Substitutions in a minibinder against a ricin-type beta-trefoil lectin

The site posed a mixed chemical problem: exposed backbone groups that needed hydrogen-bond partners lay among aromatic and aliphatic side chains, next to a cluster of aspartates. A binder had to cover the nonpolar surface without leaving those polar groups buried and unpaired. The target was a ricin-type beta-trefoil lectin protein from Actinomycetes, possibly a single domain of it, and the binder was a 63-residue miniprotein.

Target sequence: MAFTFAIGMAATPASATDVPRVTNGNSGLCLEISGESTANGARATQWGCTGSAHQSWYFKQEFPSFRWRLINNNSGKCLEIADWRTDDGAPARQWDCTGGDNQLWYAIDYPDDGTGAMALVNIHSGKCLEIGGWSTAWGAGASQWSCHKGANQLWNGVPSW

Starting binder sequence: QYVDSVTPLEPFPTRADAVAAARAEQRADDRYEYLVSAPVTNDDGEELYYVQRVVMKDPNDDR

In silico complex, binder last:
């Protein structure tokens, strides 16, 4: 009998956690996958916080580079920037987890802001997850944009946080 | 600006300690931004905060 070490590493280390609410620093609304969709390509948006799984995220750390995968608890899919785009305004969406850098994020605290809210920086583009246009509307889409430390690019509820 | 690279430095047991260290690094070195990680849990279950040396680039400065 071969003792197979599955690469899947079934353990969920303390560096991975469910985050029931990730809220935008400008609007206070929850990051979600629109419409409770489980489909590839479903847009990430902000919405009033409901406590539902499509607004709940599993933050899995990728060692050793302090990179995070954000997995939607409704679909089991990864938050990504669409199509490996690097331009401002490229949409954030869910997609099957591929291991690609467009599905990996730094979570970065700016020491001078004093709030502990985190920027989420896409590793492929180096750009920040935001709600565009400083929108406070329910349903406003999440996108990447050049990092500027504005509250629409800062997120609360990220562990440590 | 966009993040070109992130290099983790020394970890600290609290956010306040990491922030103080990042500010000290920033005072000593203006070539990079010194920022703080989300907490990382080590094998012993301790939450640690890393100072991160970040290279920020402006697309217009790449010309």
């Amino acid at each position: 009998m071969a003792f197979t070490f599955a690469i899947g590493m079934a353990a969920t280390p303390a560096s991975a956690t469910d985050v029931p609410r990730v809220t935008n620093g400008n609007s206070g609304l929850c990051l979600e996958i629109s419409g409770e969709s489980t489909a590839n390509g479903a847009r990430a948006t902000q919405w009033g916080c409901t406590g539902s799984a499509h607004q709940s995220w599993y933050f899995k750390q990728e060692f050793p580079s302090f990179r995070w995968r954000l997995i939607n608890n409704n679909s089991g899919k990864c938050l990504e920037i669409a199509d490996w785009r690097t331009d401002d305004g490229a949409p954030a969406r869910q997609w099957d987890c591929t291991g690609g850098d467009n599905q990996l994020w730094y979570a970065i605290d700016y020491p001078d802001d004093g709030t502990g809210a985190m920027a989420l920086v896409n590793i492929h583009s180096g750009k920040c997850l935001e709600i565009g246009g400083w929108s406070t509307a329910w349903g406003a889409g999440a996108s990447q944009w050049s990092c500027h430390k504005g509250a629409n690019q800062l997120w609360n509820g990220v562990p440590s946080w | 600006q966009y993040v070109d690279s992130v290099t983790p430095l020394e970890p600290f047991p609290t956010r306040a300690d990491a922030v103080a260290a990042a500010r000290a690094e920033q005072r000593a070195d203006d070539r990079y931004e010194y920022l703080v990680s989300a907490p990382v849990t080590n094998d012993d279950g301790e939450e640690l905060y890393y100072v991160q040396r970040v290279v920020m680039k402006d697309p217009n400065d790449d010309r």

All structures and outcomes were computed rather than measured, each effect coming from a comparison of predicted interfaces. In the starting model, binder residues Gln1, Val3, Val36 and Ala38 paired backbone to backbone with target residues Cys147, Gly126, Asp109 and Ala107, respectively. Each design introduced binder substitutions into the incumbent, the best design up to that point, and was compared with it.

Design 1. P8V replaced a first-strand proline that packed against target Phe66. The design was predicted to bind worse and yielded no reliable pose. Valine is also nonpolar, so the proline ring may have mattered for its shape or its restraint on the backbone. The starting sequence remained the incumbent.

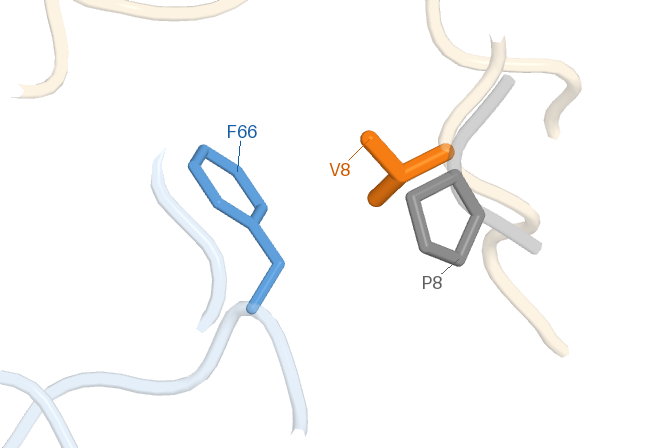
P8V beside target Phe66, with the old side chain in gray, the new one in orange and target residues in blue. Each close-up shows one of several predicted models, with close polar atoms joined by dashes; some don't hold up in repeat predictions, and the text doesn't count them.

Design 2. Q1Y altered the N-terminal residue, whose backbone was hydrogen-bonded to that of target Cys147. Predicted binding was worse, and the substitution was dropped. The binder could not be placed with confidence. Since tyrosine can form the same backbone bond, the original contact did not explain the loss.

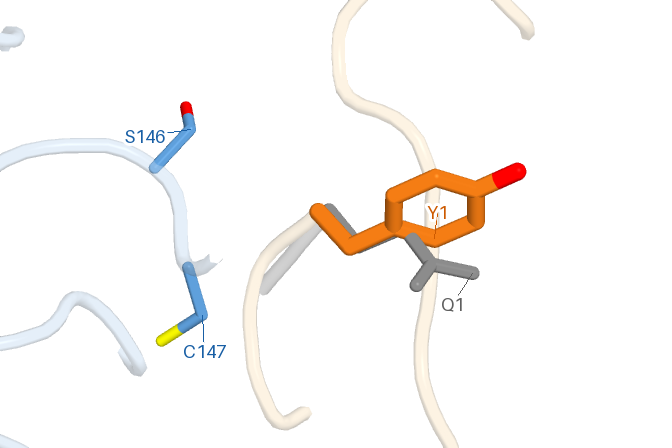
Q1Y with target Ser146 and Cys147.

Design 3. E47R/Y49P changed Glu47, which had no stable target contact, and the loop residue Tyr49, which grazed target Ser160. This design was predicted to bind better and became the incumbent. Pro49 packed on target Trp161, and Arg47 lightly touched target Thr17 and Pro159 through Trp161. Binder Pro39 also reached Trp161, while binder Thr41 gained a backbone hydrogen bond to target Gln61. Proline rings sit well against tryptophan, a plausible source of the gain, although neither substitution was tested alone.

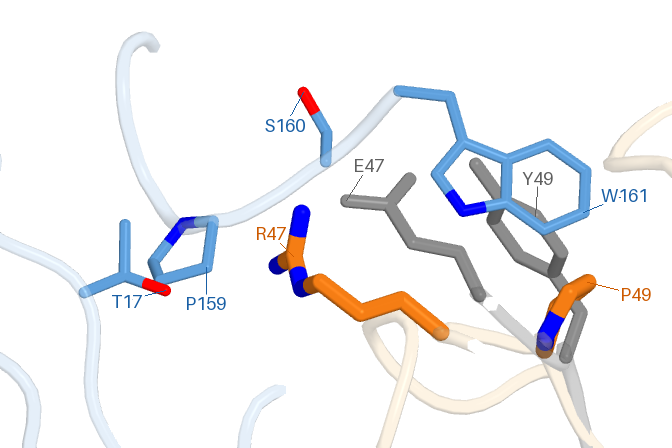
E47R/Y49P with target Thr17, Pro159, Ser160 and Trp161.

Design 4. E33F/P39A removed a glutamate that formed a salt bridge with target Lys149 and a proline that packed on target Ser160 and Trp161. The pair was predicted to bind far worse and was rejected. No dependable pose emerged. Loss of the charge pair, of the proline's packing, or of both could have been responsible.

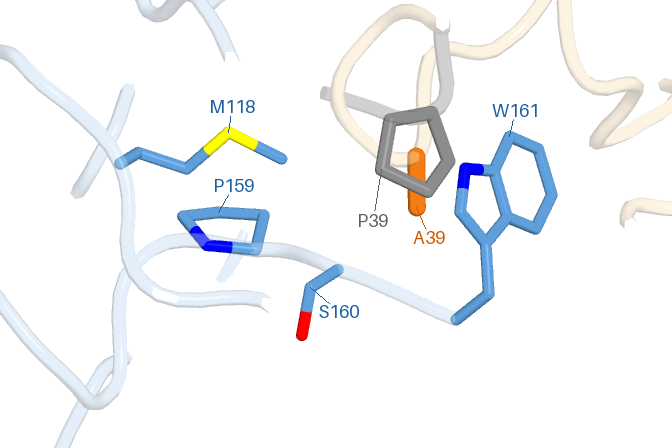
P39A with target Met118, Pro159, Ser160 and Trp161.

Design 5. S37G deleted a second-strand side chain in marginal contact with target Phe66 and Ala107. The incumbent stood, as this design was predicted to bind worse. Gly37 brushed target Ala107, Ile108 and Met118, and binder Ala38 gained packing on target Trp68. Glycine favors strands poorly and may have loosened a segment that paired with the target backbone on both sides of this position.

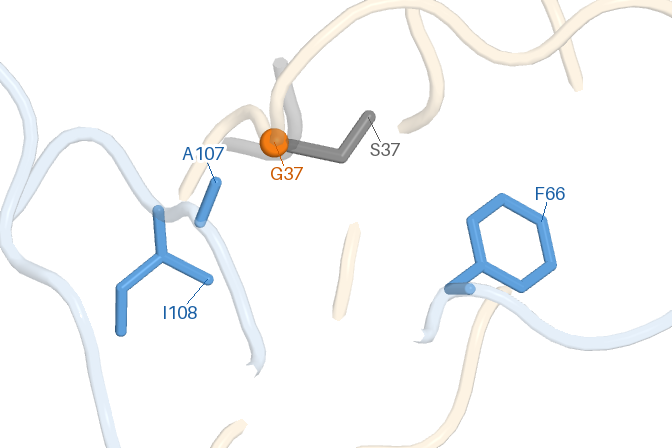
S37G with target Phe66, Ala107 and Ile108.

Design 6. P39A/T41I shortened the proline lying on target Ser160 and Trp161 and replaced a third-strand threonine. Thr41 had packed on target Ala14, hydrogen-bonded to its backbone and made a backbone bond to target Gln61. The prediction was for worse binding, so neither change was kept. Ala39 retained only Trp161, and Ile41 packed on target Gln61 and Phe63 without the hydrogen bonds. The new nonpolar contact apparently did not offset the combined losses.

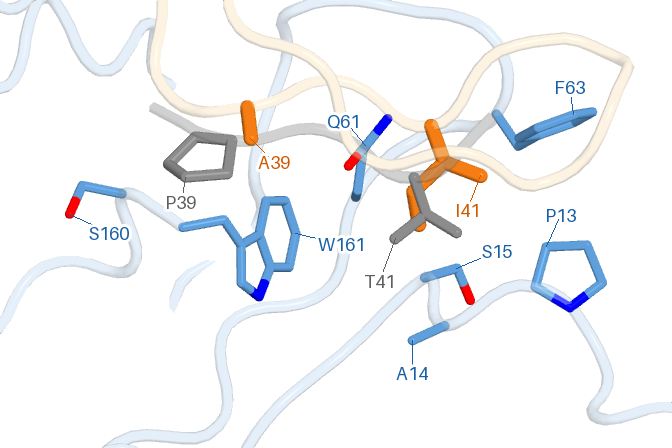
P39A/T41I with target Ala14, Gln61, Phe63, Ser160 and Trp161.

Design 7. Q1W placed tryptophan at the terminus, where glutamine paired with the backbone of target Cys147. It was predicted to bind far worse and was discarded. Trp1 kept the hydrogen bond and added packing on target Tyr110 and Cys147, so the contacts did not account for the result. Together with design 2, it suggested that this position tolerated large aromatic residues poorly.

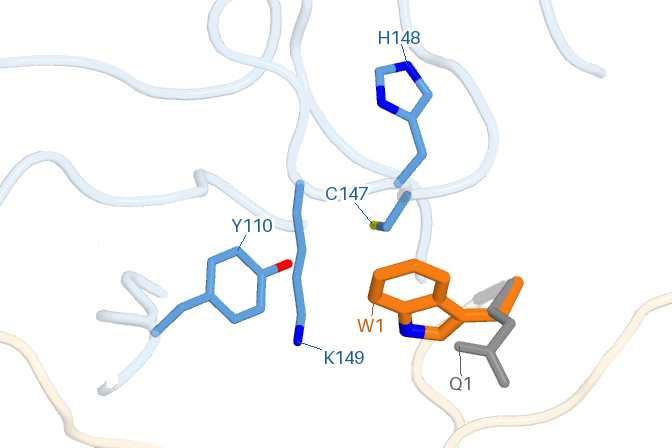
Q1W with target Tyr110, Cys147, His148 and Lys149.

Design 8. R23N/L48P changed Leu48, in slight contact with target Trp161, and the helix residue Arg23. The arginine had formed a salt bridge with target Asp112, packed on target Pro111 and hydrogen-bonded to its backbone. Far worse binding was predicted, leaving the incumbent in place. The pose was uncertain. Asparagine lacks arginine's reach and charge, while proline could have distorted the fourth strand, and the two effects were not separable.

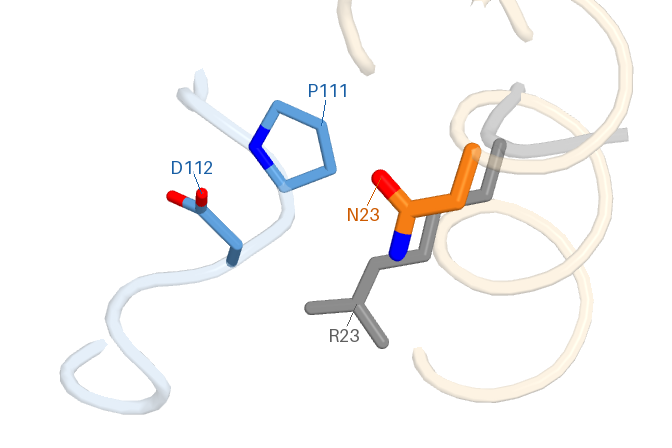
R23N with target Pro111 and Asp112.

Design 9. R15K/P59A exchanged a helix arginine, salt-bridged to target Asp109, and a proline at the fringe of target Ser146. This combination was predicted to bind far worse and was not retained. Lys15 kept the salt bridge and packed on target Trp161, and Ala59 still grazed Ser146. Binder Val36 lost its packing on Asp109, but binder Pro39 and Arg47 gained contacts with target Pro159 and Thr17, respectively. These shifts offered no clear explanation for so large a decline.

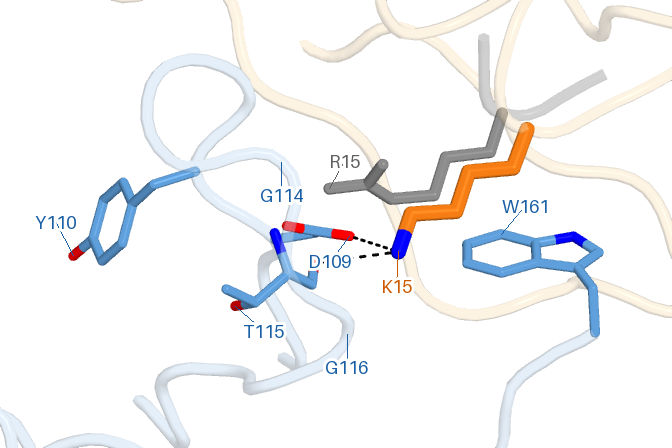
R15K with target Asp109, Tyr110, Gly116 and Trp161.

Design 10. Y2R/V36I altered two strand residues: Tyr2 packed on target Gly126, and Val36 packed on target Asp109 and paired with its backbone. The design was predicted to bind better, and both substitutions were carried forward. Arg2 and Ile36 preserved those contacts, and Ile36 extended to target Pro111. Binder Pro59 gained packing on target Ser146, whereas binder Arg23 lost its packing on Pro111 and binder Thr41 its bond to target Ala14. Isoleucine's extra carbon may have improved the fit while still suiting a strand, but Arg2 could also have contributed.

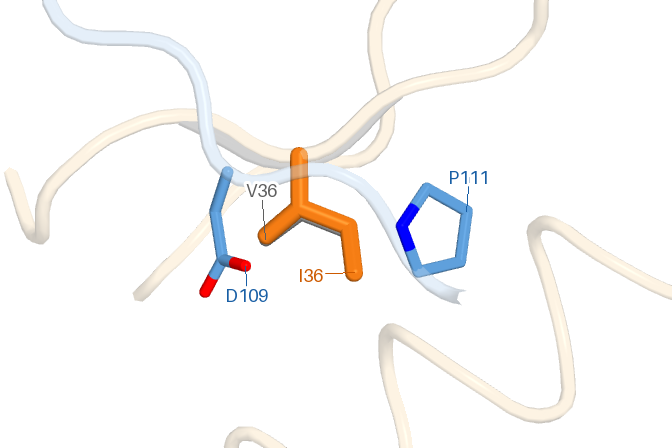
V36I with target Asp109 and Pro111.

Design 11. Q52L replaced a fifth-strand glutamine that lay just within reach of target Phe66 and Ile108. Predicted to bind better, it became the new incumbent. Leu52 touched the same residues just as lightly, and binder Arg47 gained a hydrogen bond to the backbone of target Ser160. Leucine probably suited these nonpolar neighbors better than an amide did, although its direct contacts showed little change.

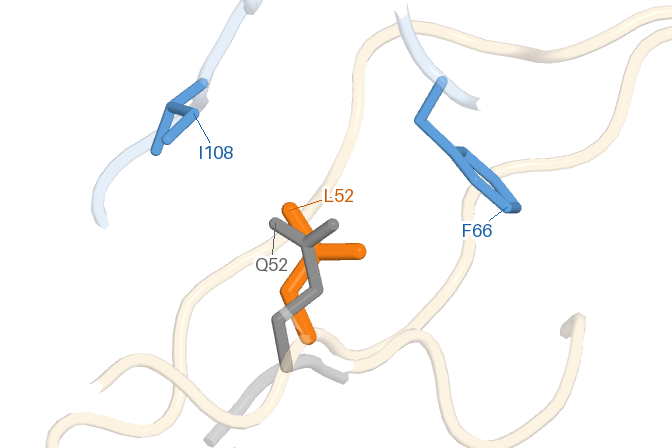
Q52L with target Phe66 and Ile108.

Design 12. A38D/T41N changed a loop alanine that paired with the backbone of target Ala107 and packed on target Met118, along with Thr41, then hydrogen-bonded to target Ser15 and Gln61. The result was predicted to bind far worse and was set aside. Asp38 kept the alanine's contacts, but Asn41 made no lasting ones. Binder Arg15, Ser37 and Arg47 lost contacts with target Asp113, Phe66 and Ser160, respectively. A carboxylate against methionine may have been costly to desolvate, compounding the loss of the threonine's bonds.

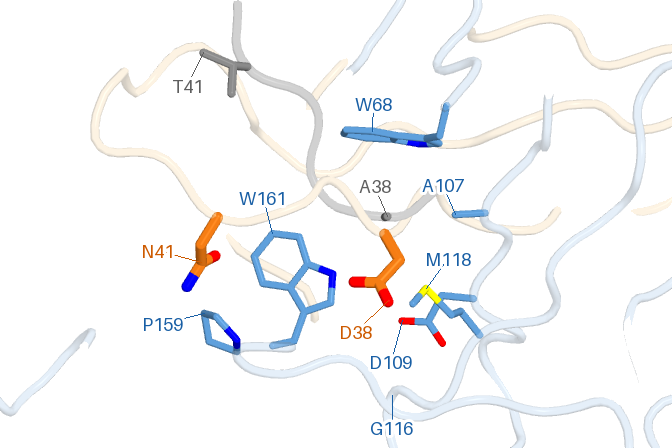
A38D/T41N with target Trp68, Ala107, Asp109 and Met118.

Design 13. I36T introduced a hydroxyl where isoleucine packed on target Asp109 and Pro111 and paired with the Asp109 backbone. It was predicted to bind worse, and Ile36 stayed. Thr36 kept the pairing and added hydrogen bonds to Asp109 but lost the packing. Binder Leu35 gained contact with Pro111, while binder Ala22 lost it and binder Ser37 left target Phe66. Nonpolar bulk thus appeared more valuable here than extra hydrogen bonding.

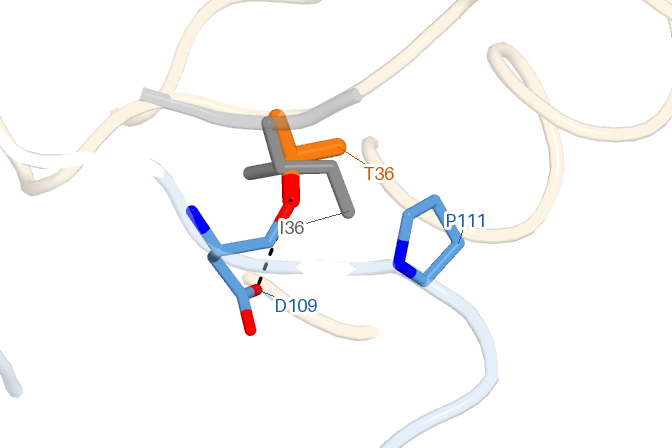
I36T with target Asp109 and Pro111.

Design 14. R23Q/V40A neutralized the arginine bonded to target Pro111 and Asp112 and shortened a third-strand valine packed on target Gln61 and Phe66. Binding was predicted to be far worse, and the incumbent was unchanged. No trustworthy pose was found. As in design 8, losing Arg23 coincided with a large decline, but reduced packing at position 40 was an equally plausible cause.

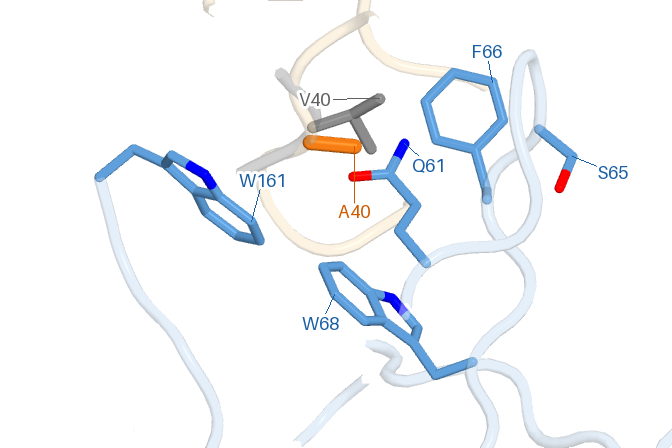
V40A with target Gln61, Phe66, Trp68 and Trp161.

Design 15. R2L/V40L put leucine in place of Arg2, which lay on target Gly126, and Val40, which lay on target Gln61 and Phe66. The design was predicted to bind far worse and was abandoned. Its placement could not be resolved. Considered with design 14, this was consistent with a need for valine's size and branching at position 40, though both tests included a second substitution.

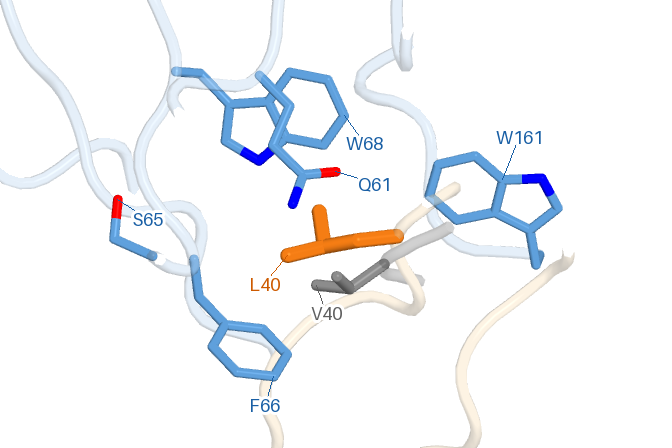
V40L with target Gln61, Phe66, Trp68 and Trp161.

Design 16. R15H replaced an arginine that by then formed a salt bridge with target Asp109, bonded to the backbone of target Asp113 and packed on target Trp161. Histidine was predicted to bind worse, so arginine was kept. His15 retained Trp161 but made only a hydrogen bond to Asp109 and missed Asp113. Binder Ile36 lost target Pro111, while binder Thr41 regained its bond to target Ala14. The shorter, mostly neutral ring probably matched the acidic patch less well, though design 9 hinted that charge alone might not suffice.

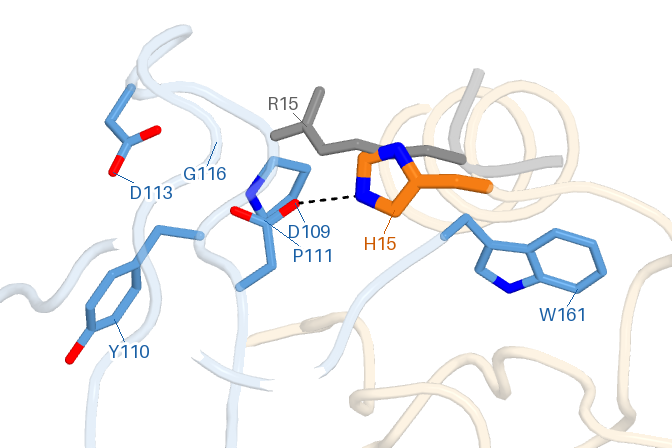
R15H with target Asp109, Pro111, Asp113 and Trp161.

Design 17. I36V/P49E restored valine where isoleucine packed on target Asp109 and Pro111, and replaced the proline resting on target Trp161. Worse binding was predicted, and neither substitution survived. Val36 kept Asp109 but lost Pro111, as did binder Ala22, and Glu49 brought a negative charge close to Asp109. Binder Arg47 traded its bond to target Ser160 for packing on Trp161, and binder Pro59 left target Ser146. Charge repulsion and reduced packing may both have contributed.

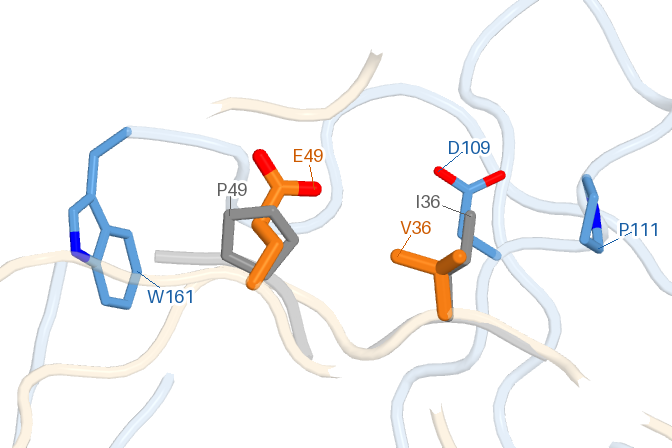
I36V/P49E with target Asp109, Pro111 and Trp161.

Design 18. R2Y/P39A reverted the arginine on target Gly126 and shortened the proline on target Ser160 and Trp161. This design was predicted to bind worse and did not displace the incumbent. Tyr2 still packed on Gly126, but Ala39 only skimmed nearby target residues. Binder Thr41 gained target Phe63, while binder Ala22 and Ile36 lost target Pro111 and binder Pro59 lost target Ser146. Every design containing P39A had declined, which implicated the proline without isolating it.

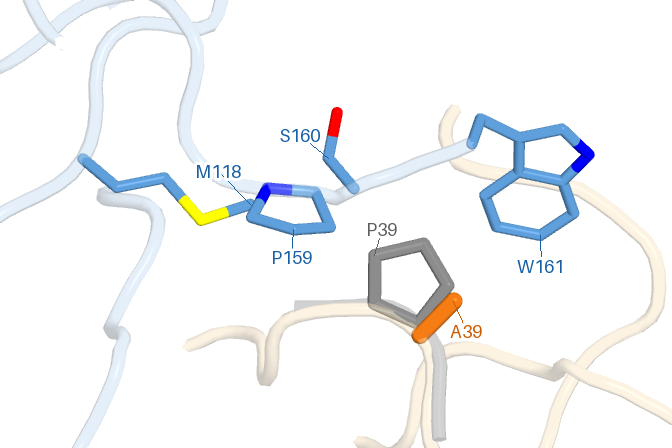
P39A with target Met118, Pro159, Ser160 and Trp161.

The best design overall was design 11, carrying Y2R/V36I/E47R/Y49P/Q52L. It was predicted to bind far better than the starting sequence, and its interface was modelled with confidence.

Final binder sequence: QRVDSVTPLEPFPTRADAVAAARAEQRADDRYEYLISAPVTNDDGERLPYVLRVVMKDPNDDR

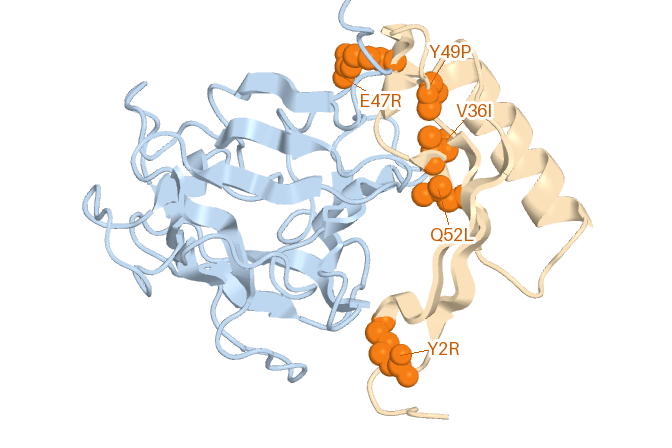
The final complex, with the target in pale blue, the binder in pale orange and side chains that differ from the start as orange spheres.

The predictions favored a binder that kept its backbone pairing with target Cys147, Gly126, Asp109 and Ala107 and surrounded it with closely fitting nonpolar side chains. On the binder, these were Ile36 against target Pro111, Pro39 and Pro49 against target Trp161, Pro8 and Val40 against target Phe66, Leu52 near target Phe66 and Ile108, and a small Ala38 against target Met118. The preferred polar partners were Arg15 and Arg23 for target Asp109 and Asp112, Glu33 for target Lys149, and Thr41 for target Ser15 and Gln61.

Single substitutions argued against large aromatics at binder position 1, valine at 8, histidine at 15, threonine at 36 and glycine at 37. With less certainty, paired substitutions argued against acidic residues at 38 or 49, shortening Arg23 or Pro39, and resizing Val40. Overall, the predictions favored well-fitted packing and arginines facing the target's aspartates, and added contacts alone did not ensure better predicted binding.